A tyrosine at the start of a target helix marks this binding site, beside a nonpolar patch of methionine, leucine and phenylalanine. The target is a polymerase beta nucleotidyltransferase domain-containing protein from an unclassified Candidatus Omnitrophota, and the binder is a 64-residue minibinder.

Target sequence: MSIYMDICWKENTHMQNILDKIINNKVKTGALRILCRRNIGYTGRQLAGELGVSPTTASKFLGELVKEGAVMVSGAGRAYLYRINEKNYAVRKMLRPFFQKEKDIFDALIALIKKNLSKSSADVESAIIFGSVAKKEQDTRSDVDLLVVVKNLKGKKKMEHVMDMISGVIAQNFQIIVSPYILTADQFRKKHKEKSPLIREILDSYILILGKSPERLII

Starting binder: SNPLENFVAMVAMMFAAQRELLRRGEDPEEKGDKMFKLYLEYVKEKKSVESEEFIKKFNEILNS

Here is the predicted structure of the unmutated complex.
Amino acid sequence: MSIYMDICWKENTHMQNILDKIINNKVKTGALRILCRRNIGYTGRQLAGELGVSPTTASKFLGELVKEGAVMVSGAGRAYLYRINEKNYAVRKMLRPFFQKEKDIFDALIALIKKNLSKSSADVESAIIFGSVAKKEQDTRSDVDLLVVVKNLKGKKKMEHVMDMISGVIAQNFQIIVSPYILTADQFRKKHKEKSPLIREILDSYILILGKSPERLII
Amino acid sequence: SNPLENFVAMVAMMFAAQRELLRRGEDPEEKGDKMFKLYLEYVKEKKSVESEEFIKKFNEILNS
Repeated sequence: MSIYMDICWKENTHMQNILDKIINNKVKTGALRILCRRNIGYTGRQLAGELGVSPTTASKFLGELVKEGAVMVSGAGRAYLYRINEKNYAVRKMLRPFFQKEKDIFDALIALIKKNLSKSSADVESAIIFGSVAKKEQDTRSDVDLLVVVKNLKGKKKMEHVMDMISGVIAQNFQIIVSPYILTADQFRKKHKEKSPLIREILDSYILILGKSPERLII
Repeated sequence: SNPLENFVAMVAMMFAAQRELLRRGEDPEEKGDKMFKLYLEYVKEKKSVESEEFIKKFNEILNS
């Protein structure tokens, strides 16, 4: 479940316009997430790279965030650095704590998955997050896509039951949907040899939770 | 009320309030603290910050 939700604000206040400018835009939200987590300056190009958008798109939305008072820009000459505006009360009391809590929840989620998989680690070769979460392509409906690679088919059947249980606990405690994809090591290597687009995506961008990296699985 | 909807609405209201207070030449810290305390009360009681009741109290702080 996405932490962010579209908000329908009544037209009788100017508050709706601010919401539309700051919160209902994935690029603005992503920029605020990056800038709130570390109190350092970023160039527009660095943020564009992190957000997966063009430098022109990043510059547009960063300019809007500066105009709204959420982001500061500084620097001399042609090098501009964007930083979260800590002098803004809403930034200090609401935005930074919110995105820090978001990170803490995600880290706790990772720790829970790792702990429960480690209890059955004799069968687990690898566990990794892939998909939109690993690529930092955030939207309101993003699941956590989790690959679990096990030694053999017996381990795969066991892991399907384990992941049903883990996914249920996560849904109840975190309001997050985990979408497990369970393969044997042989199945993973076979799909790689067949040039599966999904395996290529995983090799391009992933978060390793436990065990071997995907590059080591294909050897 | 949905906690995420409350949060987003309150962020918007706080940005608007800070901009207005600065336009008036006021330091936003004291009124910001009052507004934030009001918000925490509503969150604790699982009440909506989009209600007419909340908005009136918020504006009373802004205009005090």

All structures and binding outcomes here are computed, and none is measured.

The binder's first helix lays Leu4, Phe7, Val8, Met10 and Val11 across target Leu19, Met94, Leu95 and Phe98, while binder Phe15 and Gln18 sit near target Asn88. The tyrosine, target Tyr89, is surrounded by binder Met14 and, from the second helix, Glu29, Asp33 and Phe36. Every swap is made in the binder, on the best design so far.

## Trial 1: Phe7Leu + Ala12Arg + Phe36Tyr

For Phe7Leu + Ala12Arg + Phe36Tyr, the predicted interface is far weaker than the starting one. Binder Phe7 and Phe36 originally share target Met94, while Ala12 has no consistent partner. The variant cannot be placed reliably, and no single swap can be blamed.

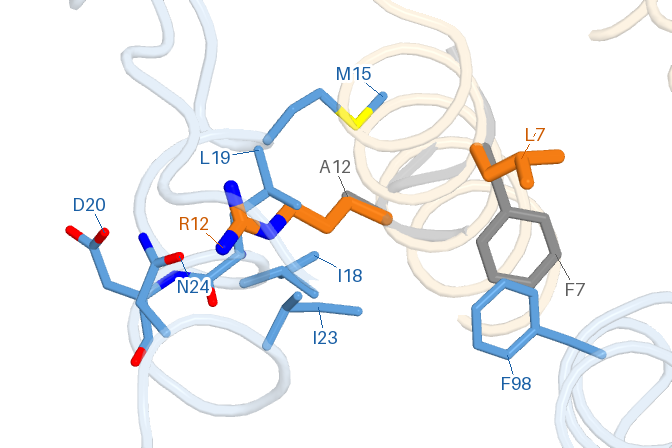
Phe7Leu and Ala12Arg, with old side chains gray and new ones orange, near target Leu19, Ile23 and Phe98 in blue. Dashes in these pictures mark polar contacts in a single prediction; some don't hold up in repeat predictions, and the text doesn't count them.

## Trial 2: Phe36Tyr

With Phe36Tyr alone, the computed result is a loss of binding relative to the start. The hydroxyl-bearing ring keeps target Tyr89 but trades Met94 for Met1. Leaving the nonpolar side chain of Met94 may account for the cost.

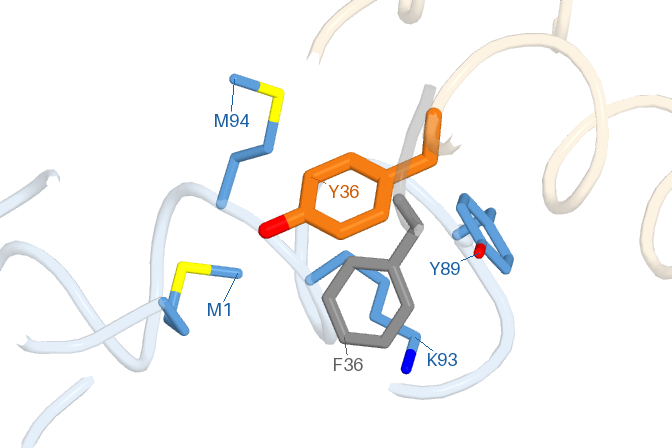
Phe36Tyr with target Met1, Tyr89, Lys93 and Met94.

## Trial 3: Met10Ile + Phe15Val + Arg19Tyr

Met10Ile + Phe15Val + Arg19Tyr is predicted to make the starting binder far less sticky. Beforehand, binder Met10 meets target Met94, Phe15 fills a pocket lined by target Ala70, Asn88, Ala90, Val91 and Leu95, and Arg19 grazes target Glu68. No dependable pose emerges afterward. The β-branched isoleucine and valine may fit poorly, but their effects are not separated.

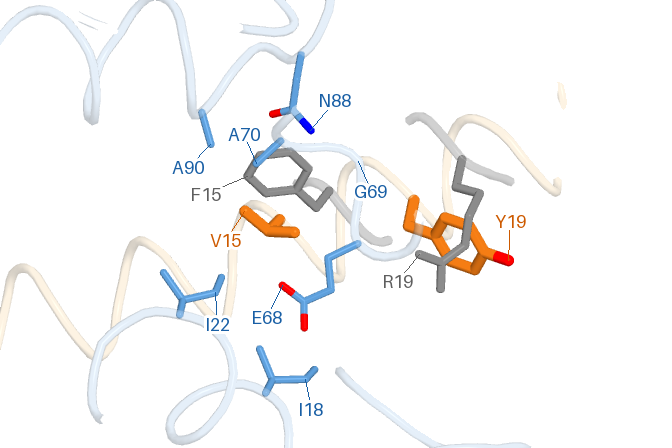
Phe15Val and Arg19Tyr near target Glu68, Ala70 and Ala90.

## Trial 4: Phe7Lys

In the modelled complex, Phe7Lys binds far less favorably than the start. The original ring lies against target Met94 and Phe98, whereas the lysine variant has no clear placement. A charge probably suits this greasy surface poorly.

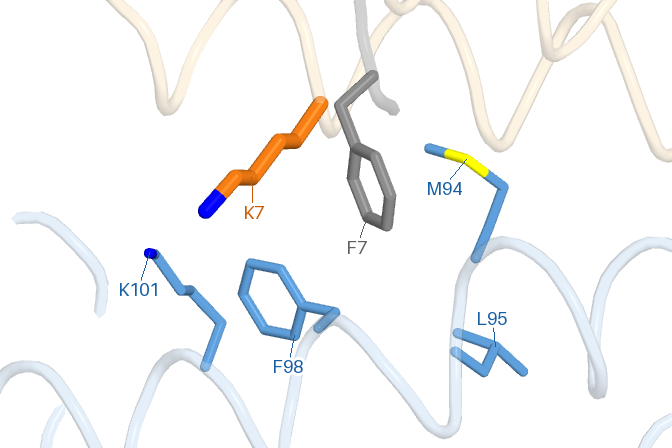
Phe7Lys beside target Met94, Leu95 and Phe98.

## Trial 5: Gln18Glu

For Gln18Glu, the predicted interface is stronger than the starting one, and the swap is carried forward. Glutamate keeps glutamine's contact with target Asn88 and its hydrogen bond to the Tyr89 backbone, adding a hydrogen bond to Asn88 and packing against Tyr89. A carboxylate plausibly suits the start of a helix, where backbone amide groups are free to donate hydrogen bonds.

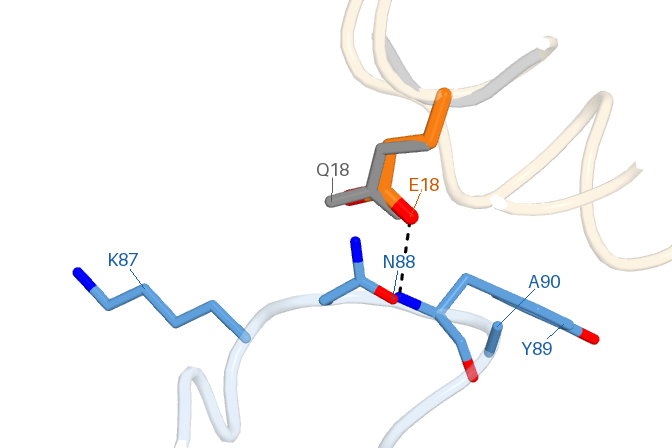
Gln18Glu with target Lys87, Asn88, Tyr89 and Ala90.

## Trial 6: Phe36Tyr

With Phe36Tyr on the Glu18 design, computed binding is about level with the best design so far, and phenylalanine stays. The binder shifts, and the ring exchanges target Met1 for Lys93 while holding Tyr89 and Met94. Retaining Met94 may explain why the swap is tolerated this time.

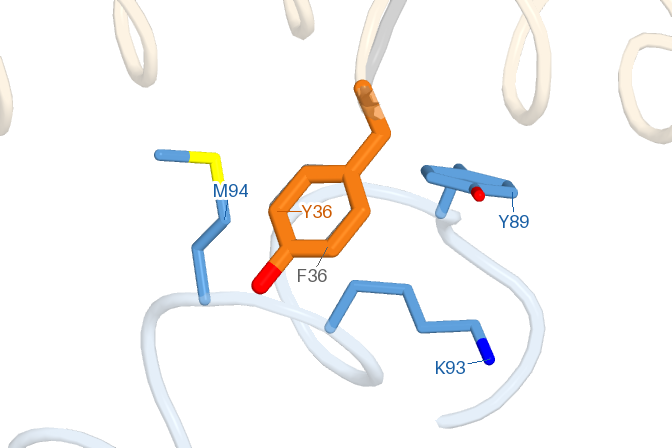
Phe36Tyr with target Tyr89, Lys93 and Met94.

## Trial 7: Phe15Val

Phe15Val is expected to weaken the Glu18 design's hold greatly. Where phenylalanine fills the pocket, valine only brushes target Glu68 and Ala90. The binder moves: its Ala12 reaches target Leu19, but its Arg19 loses a hydrogen bond to the Glu68 backbone and its Phe36 leaves target Tyr89. Valine appears too short to anchor the helix.

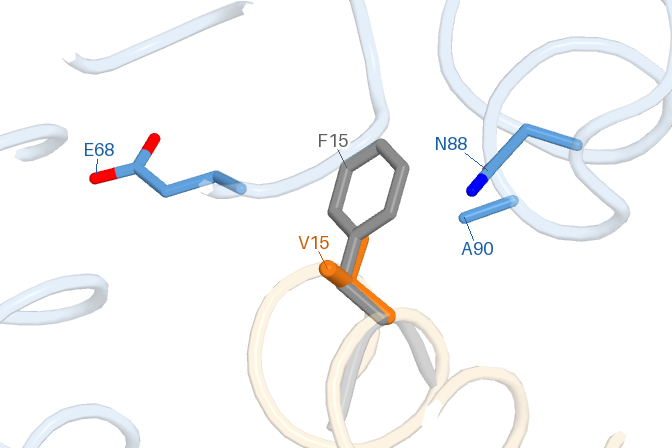
Phe15Val near target Glu68, Asn88 and Ala90.

## Trial 8: Glu18Phe

In the modelled complex, Glu18Phe binds far less favorably than the best design so far. The ring rests on target Lys87 and Asn88 but cannot make glutamate's hydrogen bonds to Asn88 and the Tyr89 backbone. Packing alone seems a poor substitute at this polar spot.

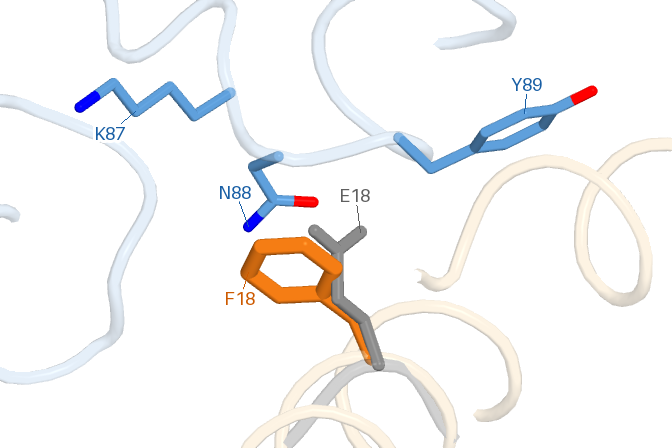
Glu18Phe beside target Lys87, Asn88 and Tyr89.

## Trial 9: Tyr39Phe

For Tyr39Phe, the predicted interface is about as strong as before, and the swap is not kept. This second-helix residue stays on target Met94 but gives up its packing and hydrogen bond with target Tyr4, suggesting that those interactions contribute little.

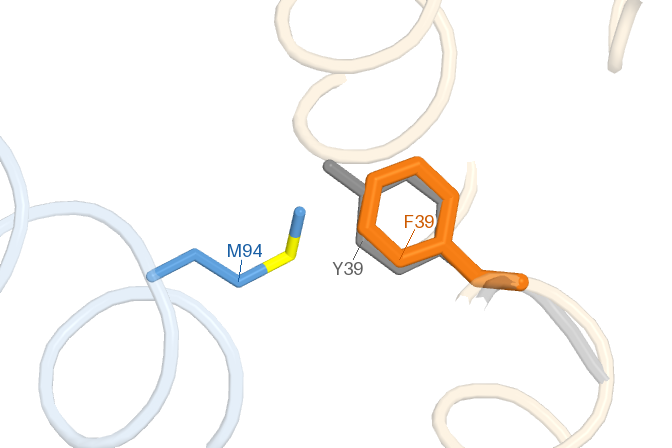
Tyr39Phe next to target Met94.

## Trial 10: Leu4Gln + Phe7Glu + Asp33Gln

With Leu4Gln + Phe7Glu + Asp33Gln, the computed result is a large loss of binding. In the best design so far, Leu4 touches target Asn12 and Ile18, Phe7 nestles among target residues including Leu19, Met94 and Phe98, and Asp33 hydrogen-bonds to target Tyr89. The variant's position is uncertain. A penalty for charge at binder position 7 would agree with Phe7Lys, though any of the swaps could contribute.

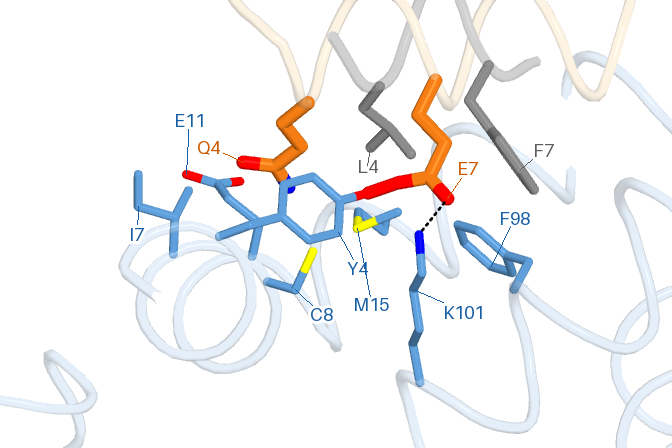
Leu4Gln and Phe7Glu near target Tyr4, Ile7 and Phe98.

## Trial 11: Phe15His

Phe15His is predicted to leave the binder far less sticky than the best design so far. No trustworthy pose replaces the one with phenylalanine in the pocket. Histidine retains a ring but is probably too polar for target Ala70, Val91 and Leu95.

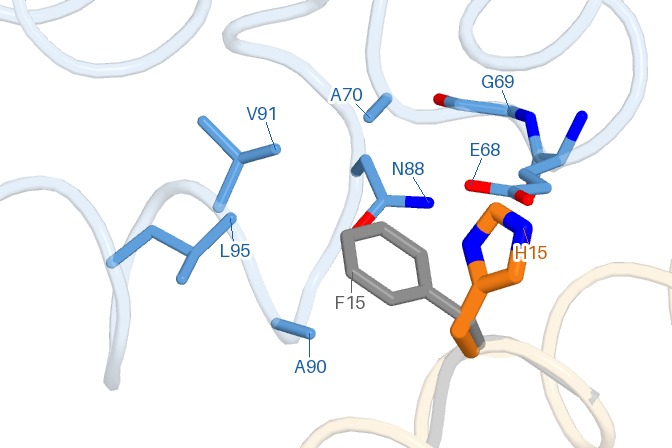
Phe15His with target Ala70, Asn88, Val91 and Leu95.

## Trial 12: Phe15Trp

In the modelled complex, Phe15Trp binds much less favorably than the best design so far. The pose changes, and tryptophan keeps target Ala70 and Leu95 and reaches Ile23, but leaves Asn88, Ala90 and Val91. The larger ring may be too bulky to seat as phenylalanine does.

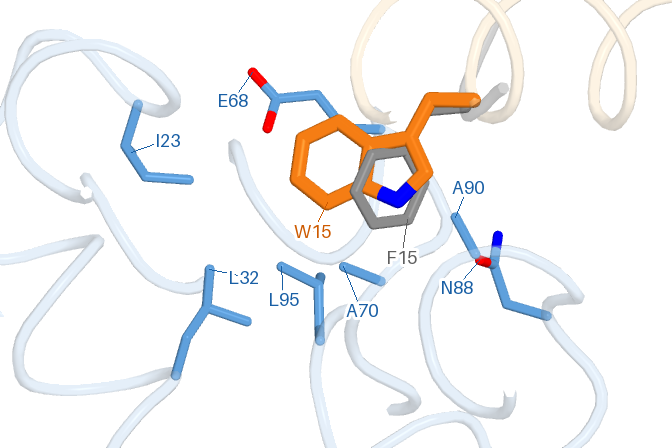
Phe15Trp with target Ile23, Ala70, Ala90 and Leu95.

## Trial 13: Glu18Lys

For Glu18Lys, the predicted interface is far weaker than with glutamate, and the binder cannot be positioned with confidence. Lysine's side chain cannot accept hydrogen bonds from target Asn88 or the Tyr89 backbone, and its positive charge is likely unwelcome at the start of a helix.

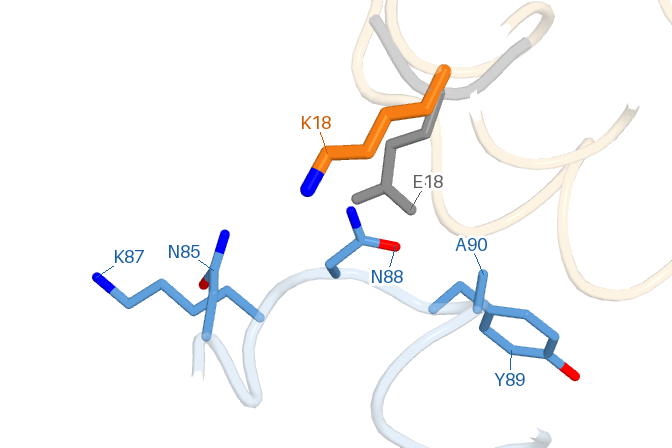
Glu18Lys near target Lys87, Asn88 and Tyr89.

## Trial 14: Val8Ile

With Val8Ile, computed binding roughly matches the best design so far, and valine stays. Either side chain lies against target Ile22, so the extra carbon appears to add little.

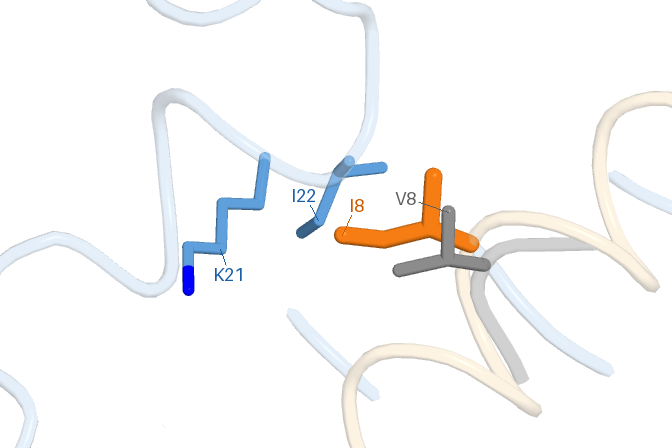
Val8Ile beside target Lys21 and Ile22.

## Trial 15: Asn2Asp + Phe15Leu + Gly32Ala

Asn2Asp + Phe15Leu + Gly32Ala is predicted to make the binder stickier than the best design so far, and all three swaps are carried forward. Binder position 2, in a loop, has no lasting target contact before or after. Leu15 keeps only target Ala70 and Ala90 of the pocket, while Ala32 settles against target Tyr89, which glycine merely skims. The binder shifts, and its Glu18 loses the hydrogen bond to target Asn88.

Alanine may improve packing and steady the second helix, and leucine may fill enough of the pocket, but the gain cannot be assigned to any one swap.

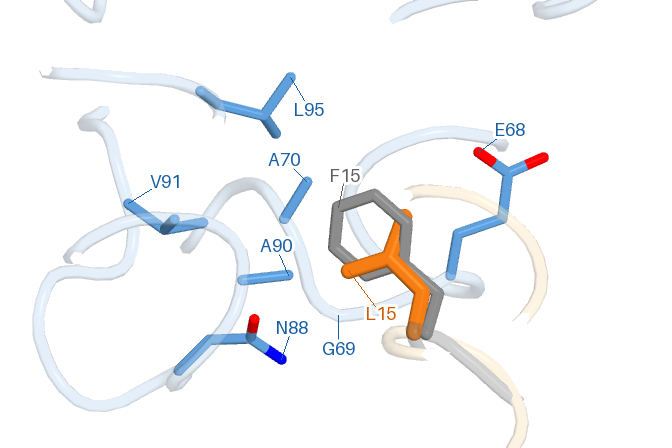
Phe15Leu with target Ala70, Asn88, Ala90 and Leu95.

## Trial 16: Val8Met + Ala32Leu + Val43Ala

In the modelled complex, Val8Met + Ala32Leu + Val43Ala binds about as favorably as the best design so far and is not adopted. Binder position 8 moves from target Leu19 and Ile22 to Ile23, Leu32 stays on target Tyr89, and position 43 still lacks a stable partner. Binder Leu4 gains target Phe98 and Glu18 regains its hydrogen bond to target Asn88, without evident net benefit.

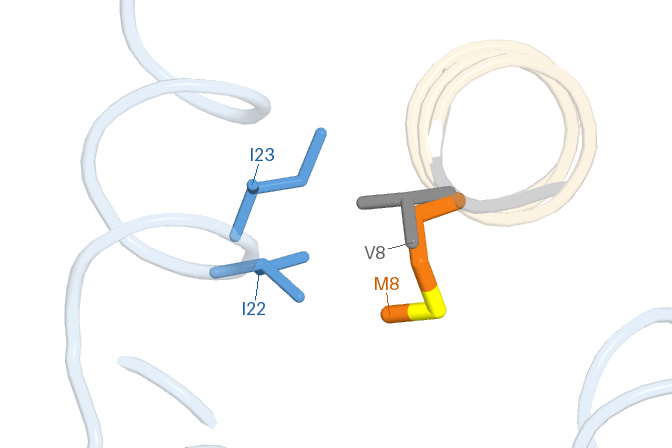
Val8Met beside target Ile22 and Ile23.

## The best design and what the target wants

The best design overall carries Asn2Asp + Phe15Leu + Gln18Glu + Gly32Ala. It is predicted to bind far better than the start, with a confidently modelled interface.

Final binder: SDPLENFVAMVAMMLAAERELLRRGEDPEEKADKMFKLYLEYVKEKKSVESEEFIKKFNEILNS

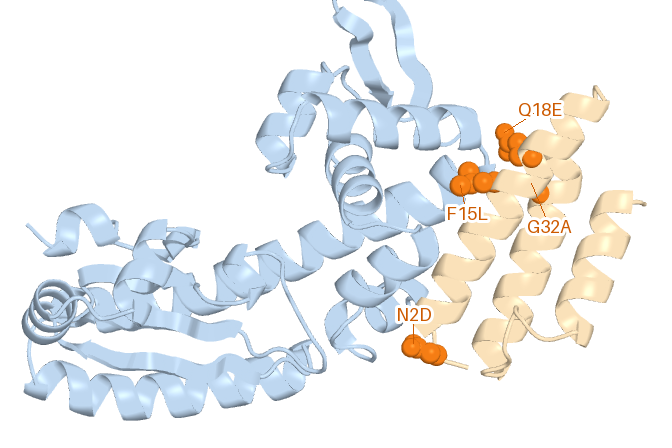
The whole final complex, with the target pale blue, the binder pale orange and the side chains that differ from the start as orange spheres.

The predictions favor a nonpolar first-helix face, with binder Phe7, Met10 and Val11 covering target Met94, Leu95 and Phe98. Charge at position 7 is best avoided. Binder position 15 needs a suitably sized hydrophobic side chain against target Ala70 and Ala90: phenylalanine serves, as does leucine alongside its companion swaps, while valine, histidine and tryptophan fare badly. Binder position 18 calls for a hydrogen-bond acceptor facing the target Tyr89 backbone, with glutamate preferred to glutamine, and phenylalanine and lysine strongly disfavored.

On the second helix, the favored design encloses target Tyr89 with Glu29, Ala32, Asp33 and Phe36. Asp33 hydrogen-bonds to that tyrosine, and Glu29 forms a salt bridge with target Arg92. Tyrosine at binder position 36 offers no predicted gain and can be costly, whereas positions 8 and 39 tolerate the nonpolar alternatives tried.